The target is gamma-glutamylcyclotransferase from a Gemmatimonadota bacterium.

Target sequence: MPLCYFAYGSNMLTKRLQKRCPGAVSKERAYADDWIVKFSKPSKDCSGKATLSPKNGCQTPGMLFEIPDSEVCRLDKYEGVGYGYERCNTFCVRLAESGKMVPVATYLATFTKPDLKPYDWYLALVIAGAREHIPDEDHLVMLRHVTYMRDPRCDREERSKAKKVLAEAGYTDYRCLLNRDLCESATWAV

Starting minibinder sequence: MPSAFDRLMERLIEALKAPLKRGGSTDELIRVFRRFLKKLRKFFSEEILIHLFRNFIRVARSEMR

This is the structural model for those sequences.
């Protein structure tokens, strides 16, 4: 039985998700009511990755994907289950078409830190995925208000992969997705 | 193969079945949830767990109508 997976971060960009799960198929928009996206999951690369945090009165739009059962272990591996994320199979979302609340799978940070920031290429992936699936201008405005860091490592493999998939999605210069005024230098790379 | 968090959630859901079936109060369901909280906190903060739980019982109740 395929996994119904709520993507709200960088995996919402279909081309990126399909690099890990070739059989992934987008199905329907959904909302995580009373959750907000924060870039508070610590990464080994010293940046913040996306998670959801409880926040009354907010909602996080996202996209439901069907993931073939045979590819779920690959998705868990790439999401770092056991290394900072955990898959929750009882996460409740509201379906955009029917308004019905249903349990789905998503990934949540098992540990968060305040004051982390995403790298530019990572935030660009999140914004590109939102532009692909989420017509909600308020969500896009919120994402473009996120402070981010320029990645100090030009040779980072995940940066190169992100740049390539963003170009494949039509964003030859992914920095055009970002607000230039909110770019900070990484403090450890002075 | 189910993760440790998945197995723990399955046990919680199983423990919730009888109270949900008889229309148990939110307080009854919270008492069941609290029996698992110490182990569940290995995976998520209490704030996240409470939020997940409230949404789950809301959906579970609506499906039993």
């Amino acid at each position: 039985m395929p996994l119904c997976y709520f993507a709200y971060g960088s995996n919402m960009l279909t081309k990126r998700l399909q690099k890990r799960c070739p059989g992934a198929v987008s199905k329907e928009r959904a909302y995580a009511d009373d959750w907000i996206v924060k870039f508070s999951k610590p990464s080994k690369d010293c940046s913040g990755k996306a998670t959801l945090s409880p926040k009354n009165g907010c909602q996080t739009p996202g996209m439901l994907f069907e993931i073939p059962d045979s590819e779920v272990c690959r998705l868990d591996k790439y999401e770092g289950v056991g290394y900072g994320y955990e898959r929750c199979n009882t996460f409740c979302v509201r379906l955009a078409e029917s308004g019905k609340m249903v349990p789905v799978a998503t990934y949540l940070a098992t540990f968060t830190k305040p004051d982390l920031k995403p790298y530019d290429w990572y935030l660009a992936l999140v914004i590109a995925g939102a532009r692909e699936h989420i017509p909600d201008e308020d969500h896009l405005v919120m994402l473009r208000h996120v402070t981010y860091m320029r990645d100090p490592r030009c040779d980072r493999e995940e940066r190169s992969k992100a740049k390539k998939v963003l170009a494949e999605a039509g964003y030859t210069d992914y920095r055009c997705l970002l607000n230039r005024d909110l770019c900070e230098s990484a403090t450890w790379a002075v | 193969m189910p993760s440790a968090f998945d197995r723990l959630m399955e046990r919680l859901i199983e423990a919730l079945k009888a109270p949900l079936k008889r229309g148990g109060s939110t307080d009854e369901l919270i008492r069941v949830f609290r029996r698992f909280l110490k182990k569940l906190r290995k995976f998520f903060s209490e704030e996240i767990l409470i939020h997940l739980f409230r949404n789950f019982i809301r959906v579970a109740r609506s499906e039993m109508r």

Every structure and binding outcome here comes from prediction; none has been measured.

Problem: The first step swaps binder Phe5 to Met and Ile48 to Thr. Phe5, in helix 1, rests on target Glu86 and Cys88, and Ile48, in helix 3, on target Trp35 and Pro54. How would you describe the impact on binding?

Solution: Strongly negative, the prediction says. Met5 only grazes target Glu86 and Arg87, and Thr48 keeps just Trp35. Binder Ser3 and Phe56 also lose contacts. Looser packing is the likely cost, though this pair cannot show which swap matters more.

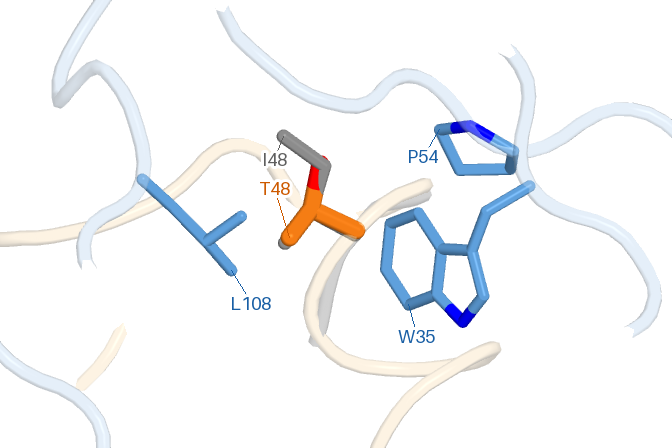
Ile48 to Thr beside target Trp35, Pro54 and Leu108, with the old side chain gray, the new one orange and target residues blue. These views use one predicted model apiece and draw its polar contacts as dashes; the text counts only contacts that most of the models share.

Problem: Binder Asp6 goes to Lys and Leu52 to Tyr. Asp6, in helix 1, hydrogen-bonds to target Asn89, while Leu52, in helix 3, nestles among target Trp35, Cys88, Phe91 and Leu108. Is binding worse or better?

Solution: Worse, as modelled. Lys6 hardly reaches Asn89. Tyr52 gains hydrogen bonds to target Thr90 and Phe91 but leaves Trp35 and Leu108. The new bonds may not repay the lost hydrophobic packing and the lost bond to Asn89.

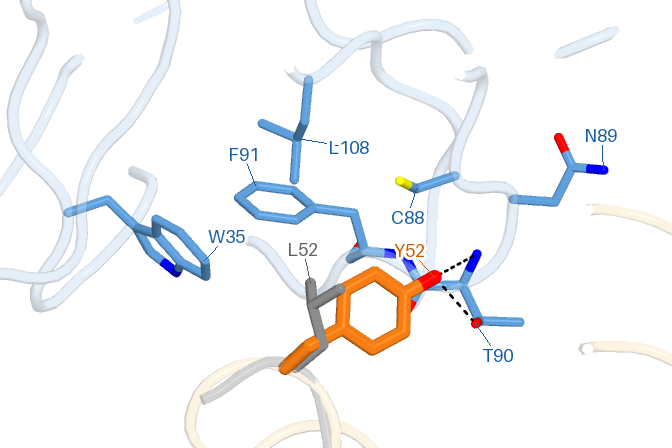
Leu52 to Tyr among target Trp35, Cys88, Thr90, Phe91 and Leu108.

Problem: Binder Phe5, whose ring lies against target Glu86 and Cys88, goes to Gln. Does this do anything to binding at all?

Solution: Yes, it greatly weakens predicted binding. Gln5 trades that packing for a hydrogen bond to the backbone of target Arg87, and binder Phe44 loses target Ala109 and Thr110. A flexible polar side chain seems a poor substitute for a broad, rigid ring on this strand.

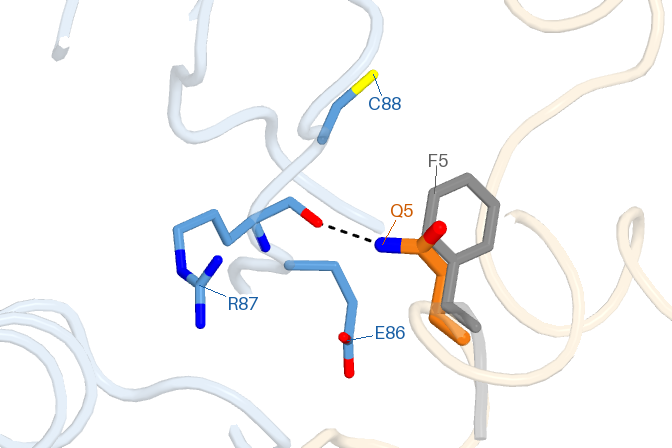
Phe5 to Gln beside target Glu86, Arg87 and Cys88.

Problem: In binder helix 3, Arg58 goes to Lys and Val59 to Ile. Arg58 brushes target Met101, and Val59 sits against target Cys92 and Met101. Where does this variant stand relative to the best design so far?

Solution: Behind it in predicted binding. Ile59 adds target Val102, but Lys58 has no lasting contact and binder Phe56 comes off target Thr90. Those losses may outweigh the gain, though neither swap can be singled out.

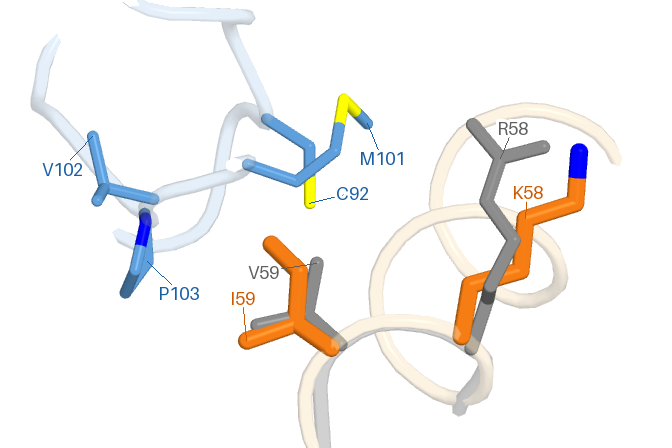
Val59 to Ile and Arg58 to Lys near target Cys92, Met101, Val102 and Pro103.

Problem: Binder Met1 goes to Ser and Asp6 to Asn. Met1, in the opening loop, has no stable partner, and Asp6 hydrogen-bonds to target Asn89. Is the pair harmful or helpful?

Solution: Helpful, by prediction, and both swaps carry forward in the best design so far. Ser1 stays free, while Asn6 lies against target Asn89 and bonds to the backbone of Arg87 and Asn89. An amide can donate hydrogen bonds as well as accept them, which probably suits exposed backbone better than a carboxylate does. The gain comes despite looser packing by binder Phe43 and Phe56.

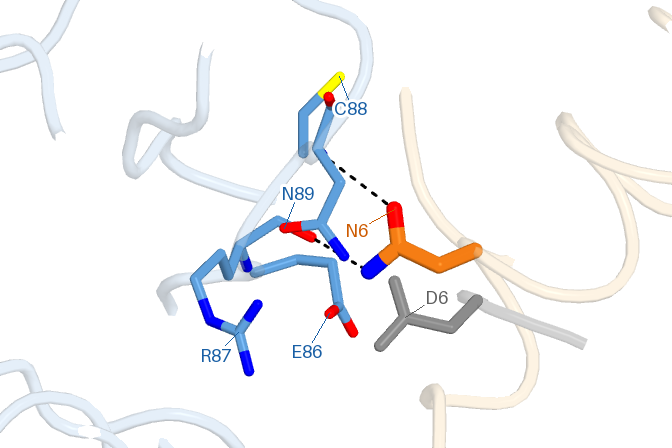
Asp6 to Asn alongside target Glu86, Arg87, Cys88 and Asn89.

Problem: This step swaps binder Phe43 to Tyr and Phe44 to Leu. Phe43, in helix 2, skims target Glu86 and Thr110. Phe44, in the following loop, covers target Glu86, Leu108, Ala109 and Thr110. How would you describe the impact?

Solution: Negligible, as computed. Tyr43 stays peripheral, Leu44 keeps every partner except Ala109, and binder Asn55 slips off target Cys92. Leucine appears to supply enough hydrophobic surface here.

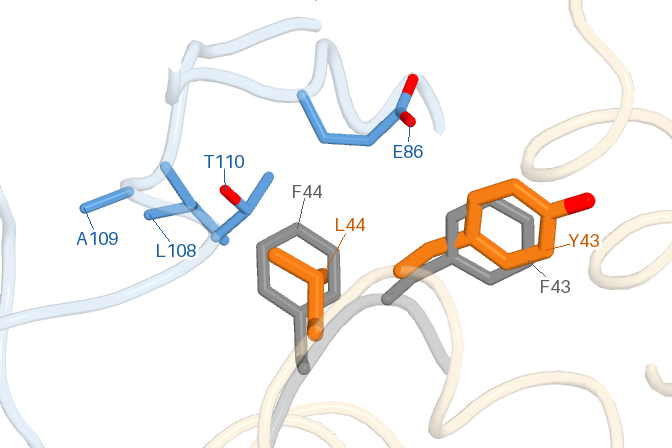
Phe44 to Leu and Phe43 to Tyr by target Glu86, Leu108, Ala109 and Thr110.

Problem: Binder Met9 goes to Phe and Arg54 to Lys. Met9, in helix 1, just reaches target Thr90. Arg54, in helix 3, forms a salt bridge with target Asp34 and a hydrogen bond with target Asn56. Is binding worse or better?

Solution: Neither; predicted binding is about the same. Phe9 settles onto Thr90, while Lys54 loses both polar links. A gain may cancel a loss, or both may matter little.

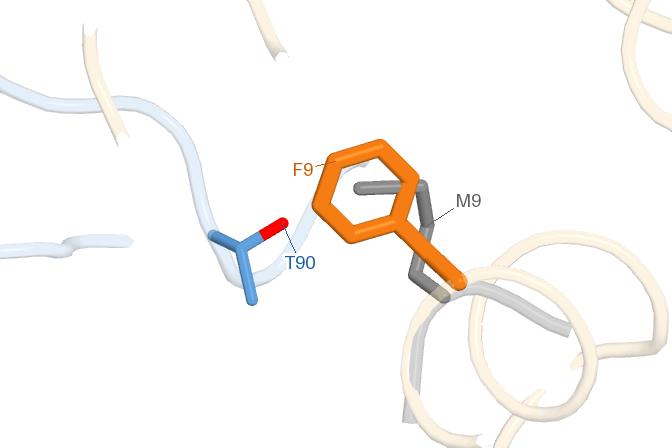
Met9 to Phe next to target Thr90.

Problem: In binder helix 3, Ile48 goes to Ser and Phe56 to Leu. Ile48 leans on target Trp35 and Pro54, and Phe56 grazes target Cys92. Does this do anything to binding?

Solution: Not really, it is predicted to be neutral. Ser48 keeps Trp35 but not Pro54, and Leu56 lightly meets target Thr90 and Cys92. A small polar residue thus seems tolerable at binder position 48, which points toward Phe5 as the costlier loss in the first step.

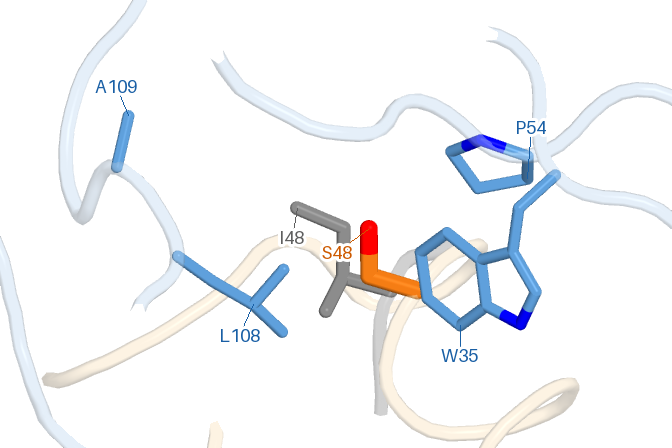
Ile48 to Ser near target Trp35, Pro54, Leu108 and Ala109.

Problem: Binder Arg41, in helix 2 and without a steady target partner, goes to Gln. Where does the variant stand against the best design so far?

Solution: Level with it in predicted binding. Gln41 also stays clear of the target, which probably explains the indifference. A salt bridge appears between binder Arg58 and target Asp33 without evident benefit.

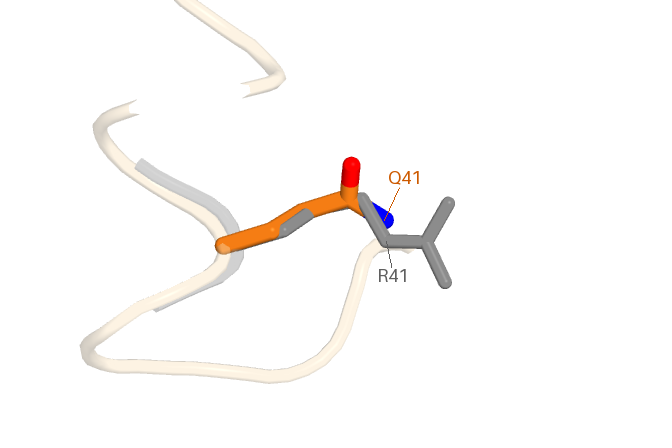
Arg41 to Gln, with no target residue close enough to draw.

Problem: Binder Asn6 goes to His and Leu52 to Gly. Asn6 bonds to the backbone of target Arg87 and Asn89, and Leu52 fits against target Trp35, Cys88 and Phe91. Is this harmful or helpful?

Solution: Harmful, according to the prediction. His6 holds only Arg87, Gly52 scarcely meets Trp35, and binder Phe5 loses target Cys88. Glycine likely leaves the hydrophobic patch uncovered and may loosen the helix, although the missing hydrogen bond could contribute too.

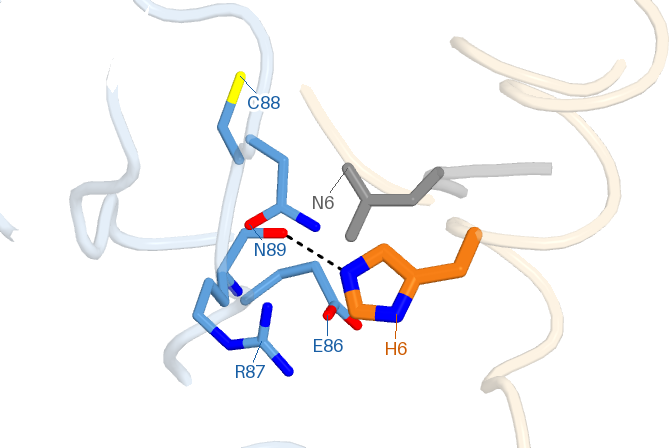
Asn6 to His beside target Glu86, Arg87, Cys88 and Asn89.

Problem: In binder helix 3, Glu47 goes to Ile and Arg54 to Tyr. Glu47 rests on target Pro54, while Arg54 pairs with target Asp34 and Asn56. How would you describe the impact on binding?

Solution: Strongly negative, as modelled. Ile47 barely reaches Pro54 and Tyr54 has no steady partner, although binder Phe43 and Leu52 gain packing. The contacts do not explain so large a drop, since the Lys54 variant loses the same polar links and stays level.

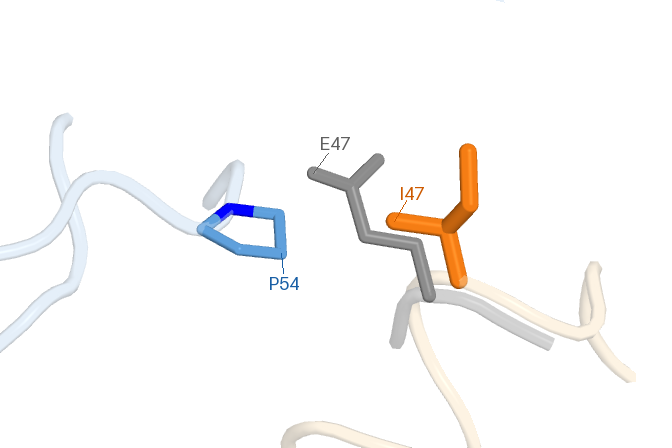
Glu47 to Ile next to target Pro54.

Problem: Binder Val59, which touches target Cys92 and Met101 from late in helix 3, goes to Phe. Is binding worse or better?

Solution: Better, by prediction, and Phe59 joins Ser1 and Asn6 in the best design so far. The ring keeps both partners and extends to target Val102 and Pro103, probably covering this nonpolar stretch of strand more fully than valine can. Nearby, binder Asn55 trades target Cys92 for the backbone of Asp33, binder Phe56 settles on Cys92, and binder Arg58 forms a salt bridge with target Asp34.

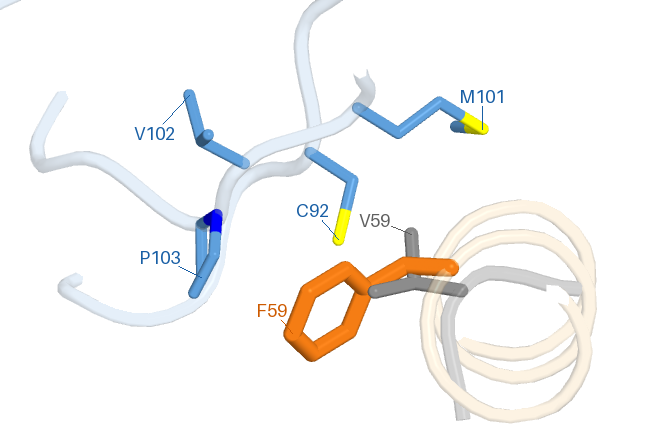
Val59 to Phe beside target Cys92, Met101, Val102 and Pro103.

Problem: This step swaps binder Phe44 to Leu and Ile48 to Val. Phe44 covers target Glu86, Leu108, Ala109 and Thr110, and Ile48 meets target Trp35 and Pro54. Does trimming both do anything to binding?

Solution: Not really, the computed effect is neutral. Leu44 retains Leu108 and Thr110, Val48 keeps both partners, and binder Leu52 picks up target Leu108. The smaller hydrophobic side chains apparently preserve enough packing.

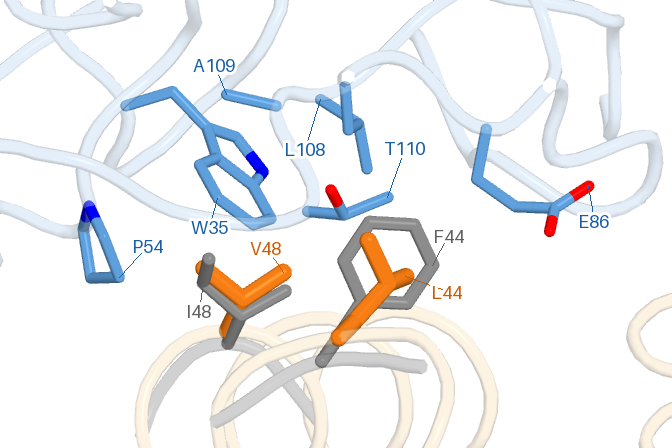
Phe44 to Leu and Ile48 to Val among target Trp35, Pro54, Glu86, Leu108, Ala109 and Thr110.

Problem: Binder Phe44 goes to Leu alone, over the same patch of target Glu86 and Leu108 through Thr110. Where does this variant stand relative to the best design so far?

Solution: Level with it, as predicted. Leu44 again holds Leu108 and Thr110, while contacts along binder helix 3 come and go. With the swap isolated, an aromatic ring looks dispensable in this loop.

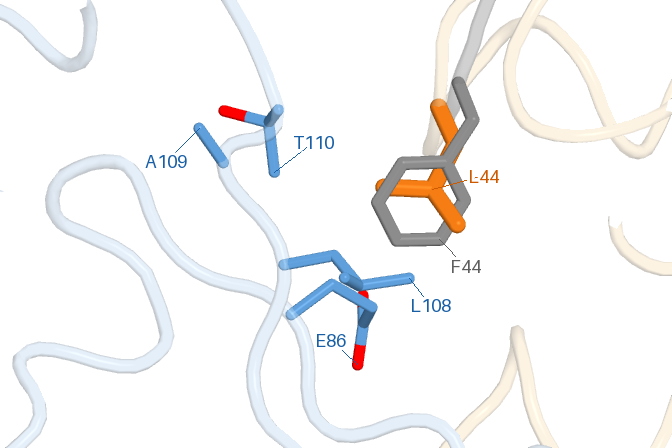
Phe44 to Leu by target Glu86, Leu108, Ala109 and Thr110.

Problem: Binder Asn55, which hydrogen-bonds from helix 3 to the backbone of target Asp33, goes to Gly. Is that harmful or helpful?

Solution: Neither, the prediction suggests. Gly55 gives up the bond and only brushes target Cys92 and Met101. That bond probably adds little, perhaps because water can satisfy the same groups.

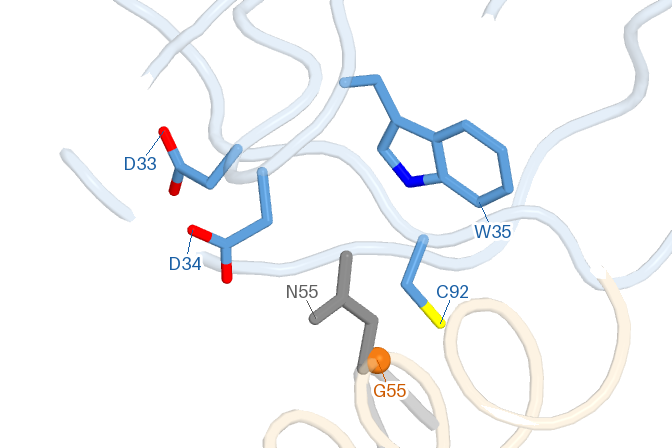
Asn55 to Gly near target Asp33, Asp34, Trp35 and Cys92.

Problem: Binder Arg54, with its salt bridge to target Asp34 and hydrogen bond to target Asn56, goes to Ile. How would you describe the impact?

Solution: Negligible, as computed. Ile54 makes no lasting contact, and binder Leu52 gains target Leu108. The arginine's polar links seem optional, so their loss alone is unlikely to explain the earlier drop with Ile47 and Tyr54.

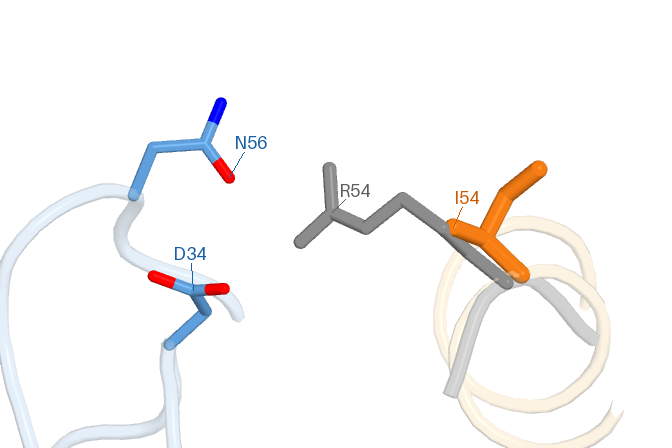
Arg54 to Ile beside target Asp34 and Asn56.

Problem: Binder Asn6, bonded to the backbone of target Arg87 and Asn89, goes back to Asp while Ser1 stays. Is binding worse or better?

Solution: Worse, as modelled. Asp6 makes a hydrogen bond to Asn89 but lacks the backbone bonds and the packing. This reversal isolates position 6 and supports the amide as the source of the earlier gain.

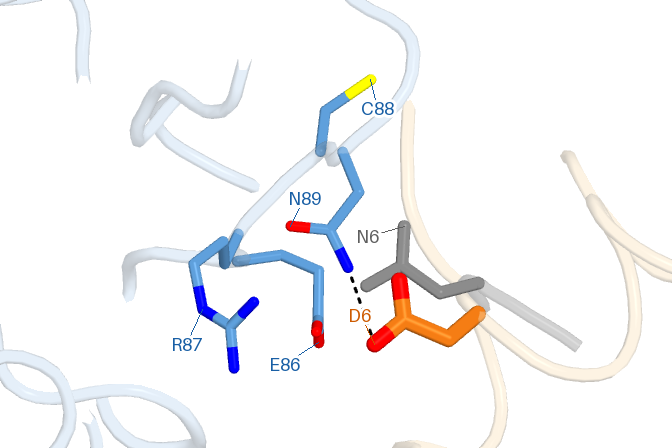
Asn6 to Asp alongside target Glu86, Arg87, Cys88 and Asn89.

Problem: Binder Glu47, lying against target Pro54, goes to Tyr. Does this do anything to binding at all?

Solution: Not really, it is predicted to be neutral. Tyr47 still rests on Pro54, while neighbouring binder residues both gain and lose contacts. The negative charge appears unnecessary, and reaching the proline may matter more.

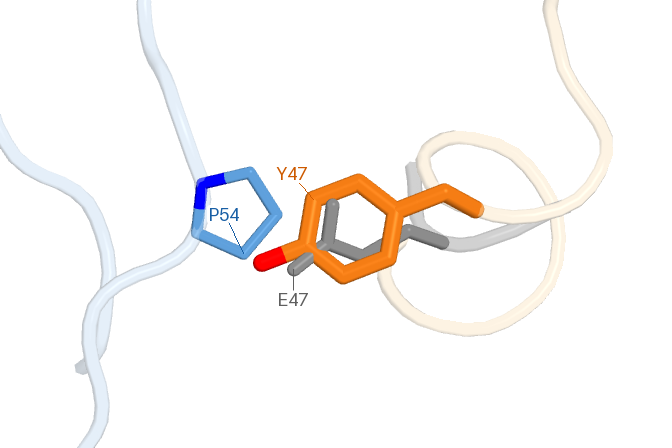
Glu47 to Tyr next to target Pro54.

The best design overall carries Met1 to Ser, Asp6 to Asn and Val59 to Phe. It is predicted to bind better than the start, with a confidently modelled interface.

Final sequence: SPSAFNRLMERLIEALKAPLKRGGSTDELIRVFRRFLKKLRKFFSEEILIHLFRNFIRFARSEMR

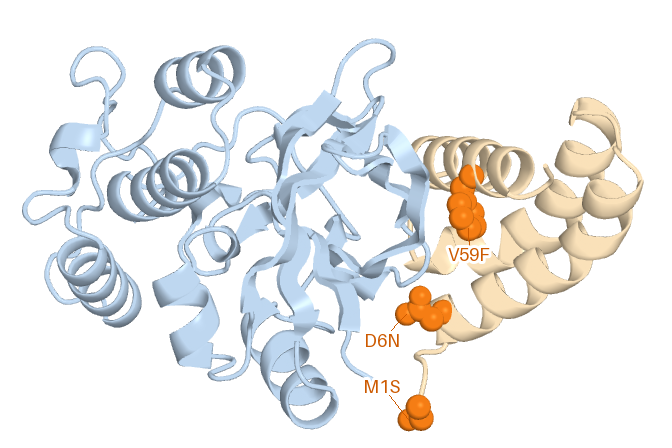
The whole final complex, with the target pale blue, the binder pale orange and side chains that differ from the start as orange spheres.

The predictions favor a binder with phenylalanine at position 5 against target Glu86 and Cys88, asparagine at 6 to bond with the backbone of target Arg87 and Asn89, and phenylalanine at 59 across target Cys92 and Met101 through Pro103. They also favor keeping binder Leu52 against target Trp35, Cys88 and Phe91, although that evidence comes only from paired swaps.

There is more freedom at binder positions 44, which takes Phe or Leu, and 47, which takes Glu or Tyr. Position 48 accepts Val or Ser in paired swaps, and the polar links from 54 or 55 can be spared. The predictions argue against Gln at 5 and Asp at 6 and, less certainly, against Met at 5, Lys or His at 6, and Tyr or Gly at 52. Ile47 with Tyr54, and Lys58 with Ile59, are binder combinations to avoid.